# Fitting a minibinder to an aminopeptidase domain

The target is a peptidase M1 alanyl aminopeptidase C-terminal domain-containing protein from Pentapetalae.

Target sequence: MSNIPGNVENVRNLLSHPAFDLRNPNKVYSLIGGFCGSPVNFHAKDGSGYKFVGEIVMQLDQINPQVASRMVSAFSRWRRCDETRQNLAKAQLEKILSANGLSENVFEIASKSLAA

The starting minibinder, 94 residues long: SRYRRAKAAVRAKSRRAVRSLLKIKDEPAKSRLFAKLIALRAELQRLIAERDRRAAAAGGDREVERIDRYYERQFEELGAEFDRLQREIERELQ

This is the structural model for those sequences.
């Protein structure tokens, strides 16, 4: 799991690279969208994928809320997961909604995800 | 403007409602009240989109002012609906 390309640590390293520009939507969509589309990484049983995406959503919300809201939609089907993953994903959605200064874009998607 | 202030006030009420909803421990009640919140937010987004469309088609500043007065009243009514929802949430939390 931790050695698979596109895991949390590899993606975090790419995001922190000085050449990576969080303001470039296409780069963000490619990298984070790829991560969210990898069940072994995004749906890691320990919740590390959910925690990582939650952290990135909050960072992106300060830069480009539209991109952030698209990334938070990765949580929209959280109820289809097993009970352990449901609890972990739900906790991230609630943490996001509790944030001060949250954009309307992210608020809308996160609140709808919890209500669904 | 008065329209912008009314819109911001409703948005603030919806954020307060979410923070209160997250504290509810009875999951069936939480789910029911969250559904009410989502319906009210859907109405909020519909009103914003409708106002923006009409304002964009308006022929001048006087027409935009008339449009804004109408939507200010709609947001006041919606705000009252959020106030009722907030009271339901608070009853559940006692």
């Amino acid at each position: 799991m931790s050695n698979i390309p596109g895991n949390v640590e590899n993606v975090r390293n790419l995001l922190s690279h000085p050449a990576f520009d969080l303001r470039n939507p296409n780069k963000v969509y490619s990298l984070i969208g790829g991560f969210c589309g990898s069940p072994v990484n995004f749906h890691a049983k320990d919740g590390s994928g959910y925690k990582f995406v939650g952290e990135i959503v909050m960072q992106l919300d300060q830069i480009n809320p539209q991109v952030a809201s698209r990334m938070v939609s990765a949580f929209s089907r959280w109820r289809r997961c097993d009970e352990t993953r449901q609890n972990l994903a739900k906790a991230q959605l609630e943490k996001i909604l509790s944030a001060n200064g949250l954009s309307e874009n992210v608020f809308e998607i996160a609140s709808k995800s919890l209500a669904a | 403007s008065r329209y912008r202030r009314a819109k911001a006030a409703v948005r603030a009420k919806s954020r307060r409602a979410v923070r209160s909803l997250l504290k509810i421990k009875d999951e069936p009640a939480k789910s029911r009240l969250f559904a009410k919140l989502i319906a009210l937010r859907a109405e909020l987004q519909r009103l914003i989109a409708e106002r923006d469309r009409r304002a964009a088609a308006a022929g001048g500043d006087r027409e935009v002012e008339r449009i804004d007065r109408y939507y200010e009243r709609q947001f006041e009514e919606l705000g009252a609906e959020f106030d009722r929802l907030q009271r339901e949430i608070e009853r559940e939390l006692q």

The binder lays its first two helices against a mostly helical site near the end of the target sequence. There, target residues L97, F107, L114 and A115 offer a nonpolar surface, with acidic E94 on one side and E104 and E108 on the other. All structures and binding changes described here are a computer model's predictions, not experimental observations.

Each mutant is built from the best design so far, the incumbent, and compared with it. Replacements are always in the binder.

## Mutant 1: I38M

Binder residue I38, in helix 2, rests against target S111 and A115. Modelling I38M suggests better binding to the target, and this mutant becomes the incumbent.

Methionine keeps both contacts and adds target K112. Its longer, unbranched side chain probably reaches further along the target helix than isoleucine can.

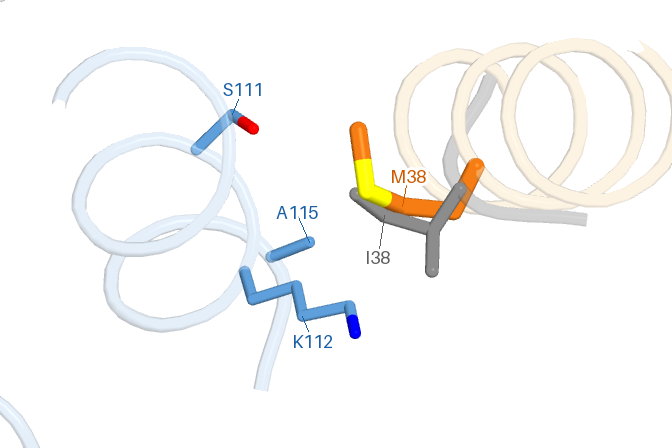
I38M beside target S111, K112 and A115, with the old side chain in gray, the new one in orange and target residues in blue. The close-ups each come from a single predicted structure, whose polar contacts are dashed; the description keeps to bonds found in a majority of the models.

## Mutant 2: R15A, K30T and F34N

The binder is altered at three positions. In helix 1, R15 forms a salt bridge with target E104, hydrogen-bonds to the L102 backbone and touches F107. In helix 2, K30 pairs with target E94, and F34 covers target L114 and A115. The predicted grip is greatly loosened, so the incumbent stays.

No reliable bound arrangement emerges. Losing charge pairs and an aromatic ring together could explain this, but their effects cannot be separated.

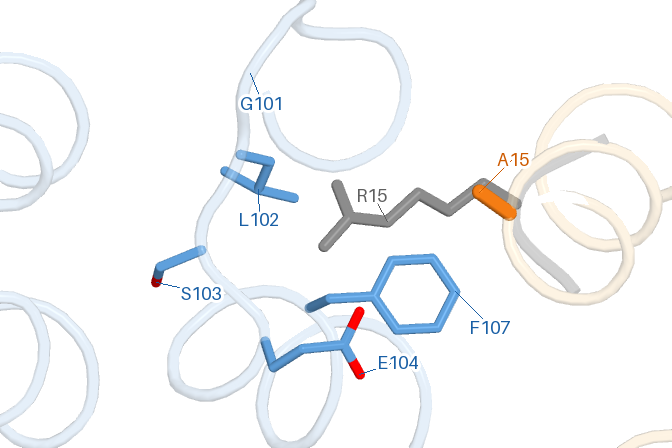
R15A laid onto the earlier design's pose, near target L102, E104 and F107.

## Mutant 3: R4E, V18M and F75L

Binder V18, in helix 1, sits against target L97 and F107. Neither R4 in helix 1 nor F75 in helix 3 makes lasting contact with the target. This variant's affinity is estimated to be far higher than the incumbent's, and all three replacements carry forward.

M18 touches the same partners as valine, perhaps filling the space more fully. Binder R19 now engages target S98 and N100, and binder L22 reaches target L97. Binder R15 loses its backbone hydrogen bond, while K30 no longer sits near the like-charged target K90. V18M is the obvious candidate for the gain, but it is not tested alone.

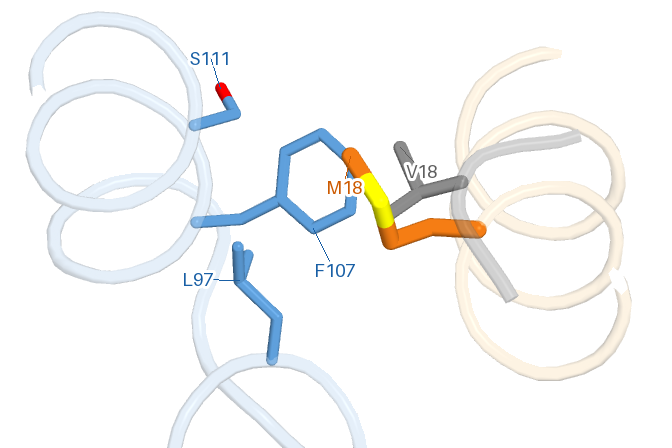
V18M with target L97, F107 and S111.

## Mutant 4: R15L and F34L

Binder R15 contacts target E104 and F107, while binder F34 lies over target L114 and A115. The double leucine mutant versus the incumbent: roughly equivalent in predicted binding, and not kept.

Both leucines preserve the nonpolar contacts, though the salt bridge from position 15 disappears. Binder R19 shifts from target S98 and N100 to the A99 backbone. Hydrophobic packing may be enough at both replaced positions.

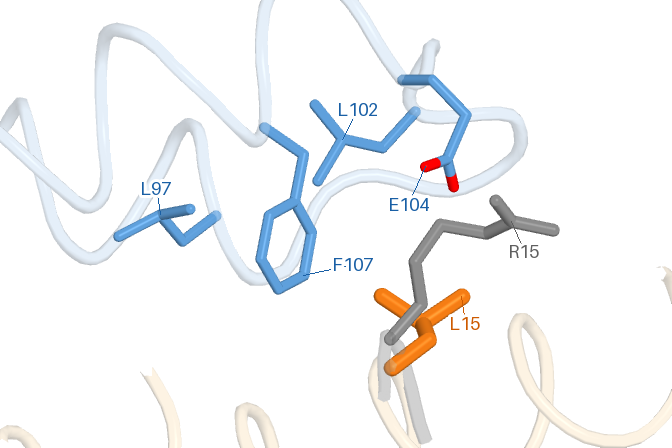
R15L among target L97, L102, E104 and F107.

## Mutant 5: R11K

Binder R11, in helix 1, leans on target E104 and forms a salt bridge with it. Under R11K, the modelled interaction is essentially undisturbed, and the incumbent remains.

Lysine still touches E104 but does not form the bridge. That pairing seems dispensable, possibly because binder R15 and R41 already serve the same glutamate.

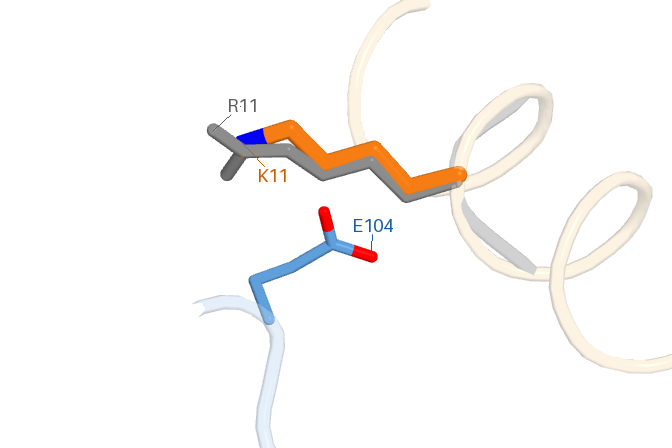
R11K next to target E104.

## Mutant 6: R15K and F34Y

These conservative replacements affect binder R15, on target E104 and F107, and binder F34, on target L114 and A115. With both, the binder is expected to hold the target much as before, and neither is adopted.

The old contacts survive, and each new side chain hydrogen-bonds to the target backbone, K15 at L102 and Y34 at S111. Extra hydrogen bonds need not help, since polar groups give up bonds with water to make them.

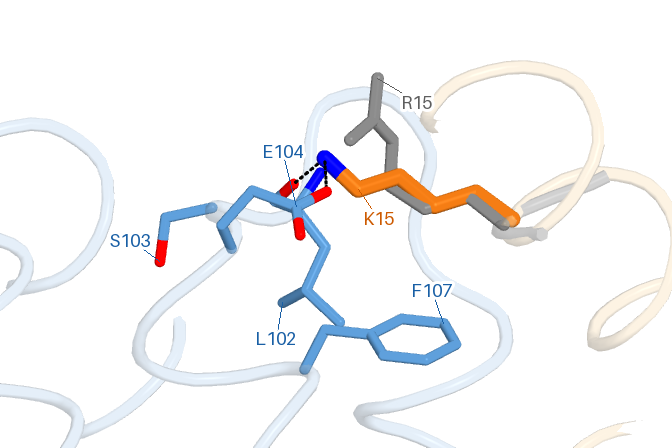
R15K with target L102, S103, E104 and F107.

## Mutant 7: R15I

Here binder R15, the partner of target E104 and F107, changes alone. Evaluating R15I suggests about the same predicted binding, leaving the incumbent in place.

Isoleucine stays against F107 without the salt bridge, and binder R19 gains hydrogen bonds to the target backbone at S98 and A99. Position 15 apparently can do without its charge, though those new bonds may compensate.

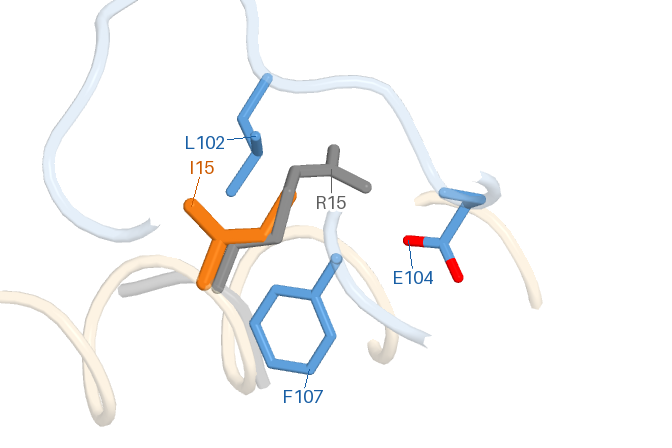
R15I beside target L102, E104 and F107.

## Mutant 8: S14V

The binder is altered by S14V, at a helix 1 serine that only grazes target F107. Its computed grip stays about as it was, so the serine is retained.

Valine makes fuller contact with F107. Binder R15 picks up target L102, but binder R19 loses its hydrogen bond to target N100, and binder K30 nears target K90, another positive charge. The gains and losses may cancel.

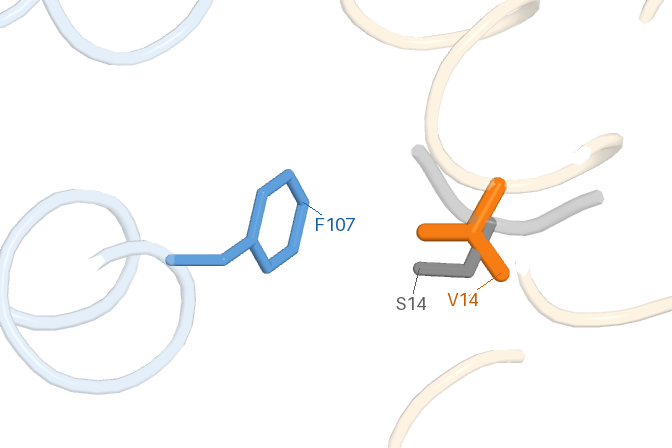
S14V next to target F107.

## Mutant 9: M18K, L22R and M38E

Three nonpolar binder residues become charged: M18 on target L97 and F107, L22 in helix 1 on target E94 and L97, and M38 on target S111 and K112. The variant's affinity is estimated to be far lower than the incumbent's, and it is dropped.

The model cannot place this binder with confidence. Burying charges is costly, which is a plausible cause, although no single replacement can be blamed.

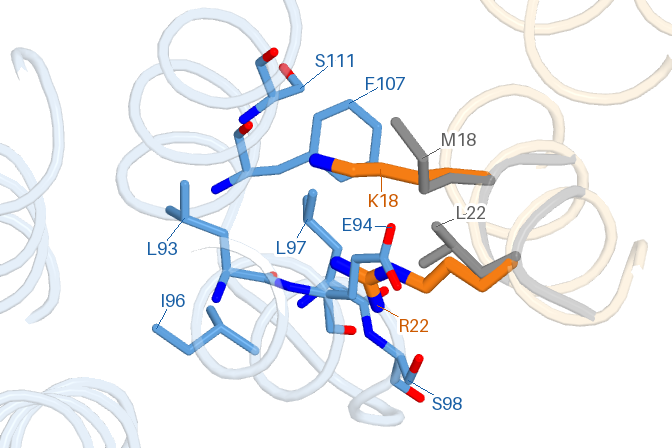
L22R and M18K overlaid on the earlier design's pose, with target residues including E94, L97, S98 and F107.

## Mutant 10: R15N and R41K

Binder R41, in helix 2, bridges target E104 and E108, and binder R15 also pairs with E104. Both touch target F107. This mutant versus the incumbent: predicted to be much weaker, and set aside.

Both new residues still touch F107, and K41 pairs with E108, but neither bridges to E104. Binder M38 also loses target K112. Since position 15 tolerates other uncharged residues, suspicion falls on R41K, though the small, polar asparagine or the combined loss could also be responsible.

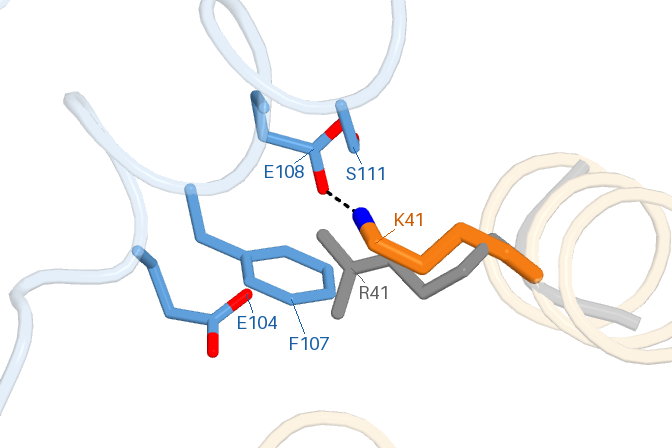
R41K with target E104, F107, E108 and S111.

## Mutant 11: Q45M

Binder Q45, in helix 2, hydrogen-bonds to target E108. Due to Q45M, the predicted interaction is undermined, and glutamine stays.

Methionine touches E108 but cannot donate a hydrogen bond. A polar neighbor probably suits that carboxylate better, and a regained bond from binder R15 to the target L102 backbone does not make up the difference.

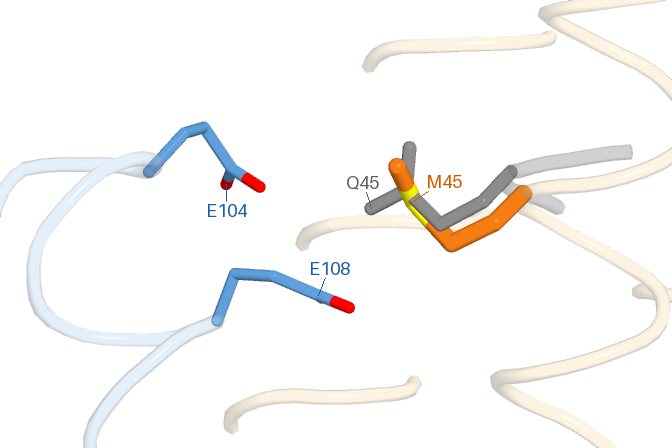
Q45M near target E104 and E108.

## Mutant 12: S14R

Binder S14, in glancing contact with target F107, now becomes a long, positive residue. With S14R, the model suggests the binder may well bind just as before, and the incumbent holds.

R14 lies against F107 and pairs with target E104, while binder R41 loses its own bridge to that glutamate. Binder R15 gains a hydrogen bond to target L102 as binder R19 loses one to target N100. This looks like an even trade.

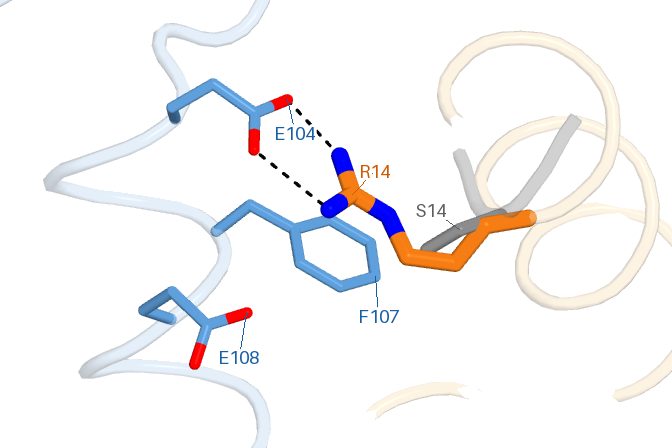
S14R with target E104, F107 and E108.

## Mutant 13: R11Q and L75F

Binder R11 touches target E104 and pairs with its charge. Binder L75 has no consistent target contact, and L75F restores the starting residue. Assessing the pair suggests better predicted binding, and this mutant becomes the incumbent.

Q11 touches E104 without a salt bridge. Binder R15 regains its hydrogen bond to the target L102 backbone, and binder R19 settles against target N100. Less crowding of positive charges could help, as could altered packing within the binder, but neither replacement is isolated.

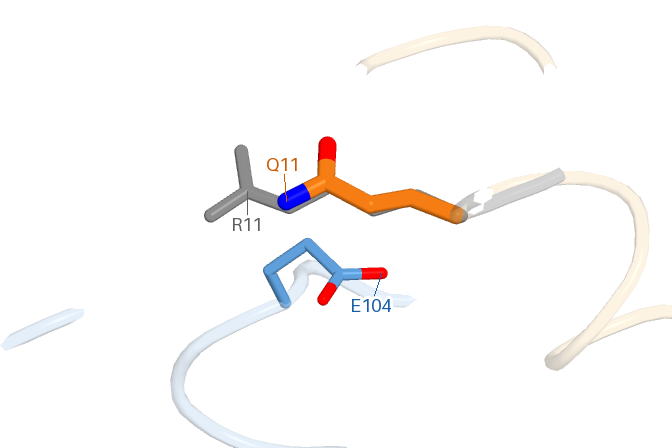
R11Q beside target E104.

## Mutant 14: R19Q

Binder R19, in helix 1, lies along target S98 and N100 and hydrogen-bonds to the latter, a loop residue. The binder is altered by R19Q. Its predicted grip is thereby loosened, so arginine stays.

Glutamine still touches S98 and bonds to the target backbone at S98 and A99, but it loses N100. Binder R15 also loses its bond to target L102. Arginine's longer reach seems to fit this loop better.

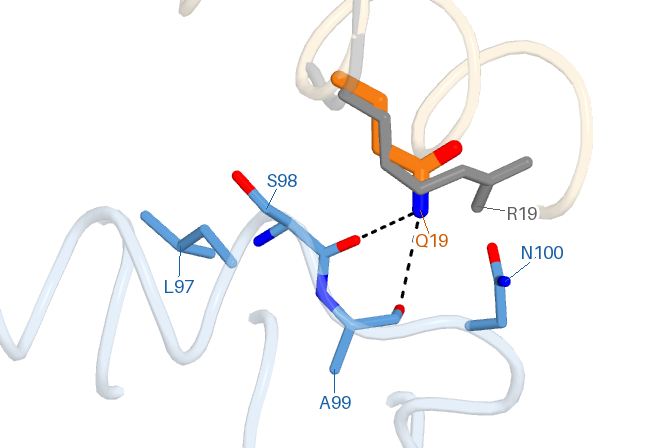
R19Q with target L97, S98, A99 and N100.

## Mutant 15: R41M and Q45R

Binder R41 bridges target E104 and E108 and touches F107, while binder Q45 now rests against E108. This variant moves the positive charge one helical turn along, and its affinity is estimated to be far below the incumbent's. It is not kept.

M41 retains only F107. R45 pairs with E108 but sits near the positive target K112. Further off, binder R19 and L22 lose packing, and target K90 pairs with binder E27 while nearing binder K30. The charge's placement appears to matter, although the two effects are entangled.

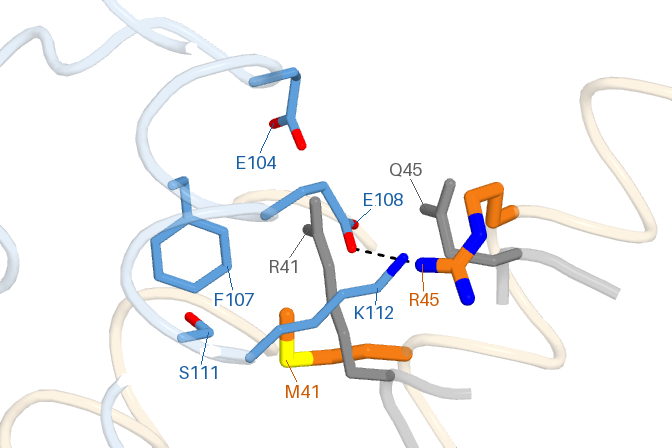
R41M and Q45R with target E104, F107, E108, S111 and K112.

## Mutant 16: R19M and F34R

Binder R19 meets target S98 and N100, and binder F34 covers target L114 and A115. These replacements versus the incumbent: far weaker in modelled binding, so the incumbent stands.

There is no trustworthy complex to inspect. Leucine and tyrosine are tolerated at position 34 in earlier mutants, so a charge on this nonpolar patch is a likely problem. Losing the hydrogen bond to N100 may add to it.

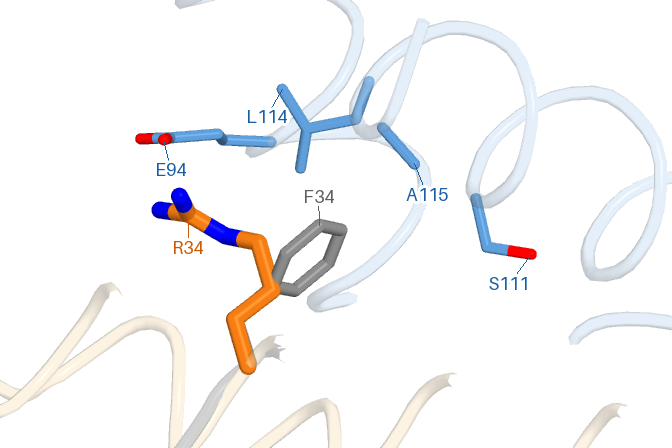
F34R superimposed on the earlier design's pose, near target E94, S111, L114 and A115.

## Mutant 17: R19T and L22N

Binder R19 contacts target S98 and N100, and one turn away, binder L22 rests on target E94 and L97. Due to these replacements, the computed interaction is severely undermined, and both are discarded.

The binding geometry is uncertain. Threonine is probably too short to reach N100, and asparagine is a poor chemical match for L97, but either or both could drive the loss.

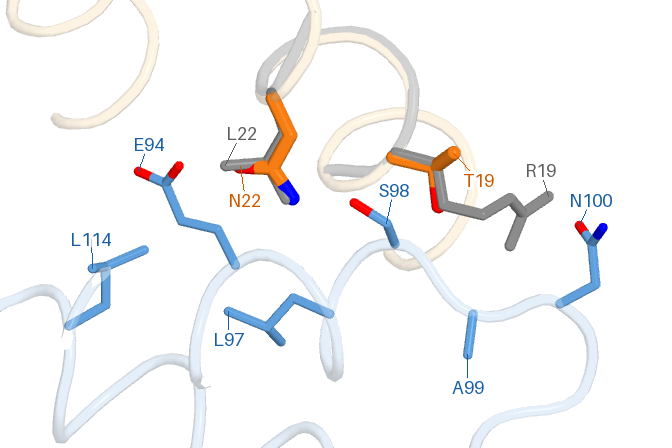
L22N and R19T laid onto the earlier design's pose, with target residues including E94, L97, S98 and N100.

## Mutant 18: F34E, R41N and Q45N

Along the binder's second helix, F34 covers target L114 and A115, R41 engages target E104, F107 and E108, and Q45 touches target E108. With these replacements, the binder is predicted to bind far less avidly, and the incumbent is unchanged.

The model finds no convincing way to seat it. Plausibly, an acid facing the nonpolar patch and shorter, neutral residues facing the glutamates disrupt both ends of the contact.

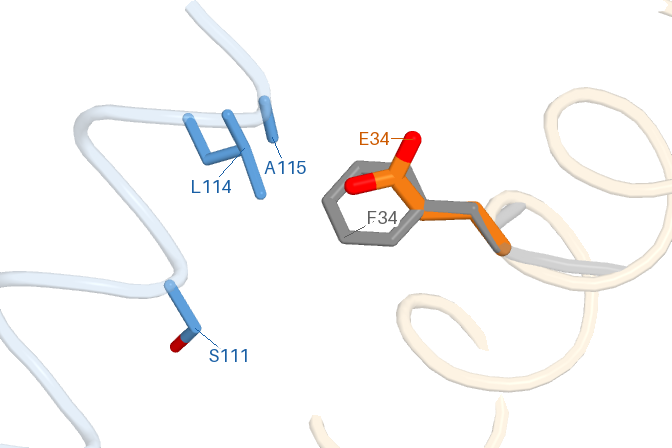
F34E overlaid on the earlier design's pose, beside target S111, L114 and A115.

## What this target wants from a binder

The best design is mutant 13, which carries R4E, R11Q, V18M and I38M and is predicted to bind far better than the start, with a confidently modelled interface.

Its sequence: SRYERAKAAVQAKSRRAMRSLLKIKDEPAKSRLFAKLMALRAELQRLIAERDRRAAAAGGDREVERIDRYYERQFEELGAEFDRLQREIERELQ

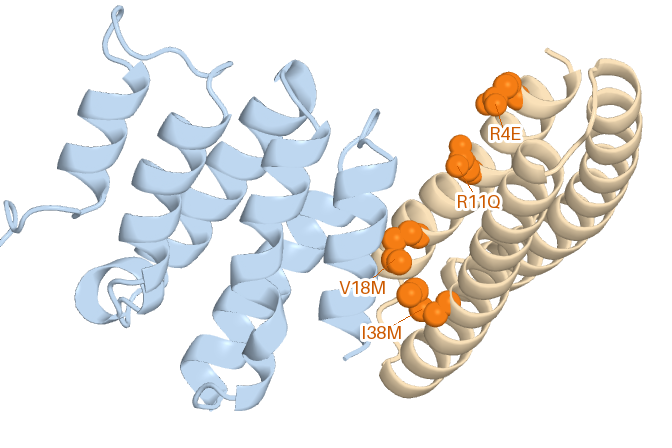
The final complex, with the target in pale blue, the binder in pale orange and side chains that differ from the start as orange spheres.

The predictions favor a nonpolar center: binder M18 against target L97 and F107, binder L22 against target L97, binder F34 over target L114 and A115, and binder M38 along target S111, K112 and A115. Methionine at 38 helps on its own, whereas methionine at 18 arrives as part of a group. Position 34 also appears to accept leucine or tyrosine.

Around that center, they favor well-placed polar side chains: arginine at 41 spanning target E104 and E108, arginine at 19 reaching target N100, and glutamine over methionine at 45, beside target E108. Binder K30 pairs with target E94, though its worth is never tested alone. Positions 11, 14 and 15 are more forgiving, with 11 accepting glutamine and 15 accepting lysine, leucine or isoleucine against target F107.

The predictions argue against putting charged or small polar residues into the center, or giving up R41, although that evidence comes from combined replacements. They also give little reason to chase extra salt bridges to target E104, where one new pairing can simply displace another.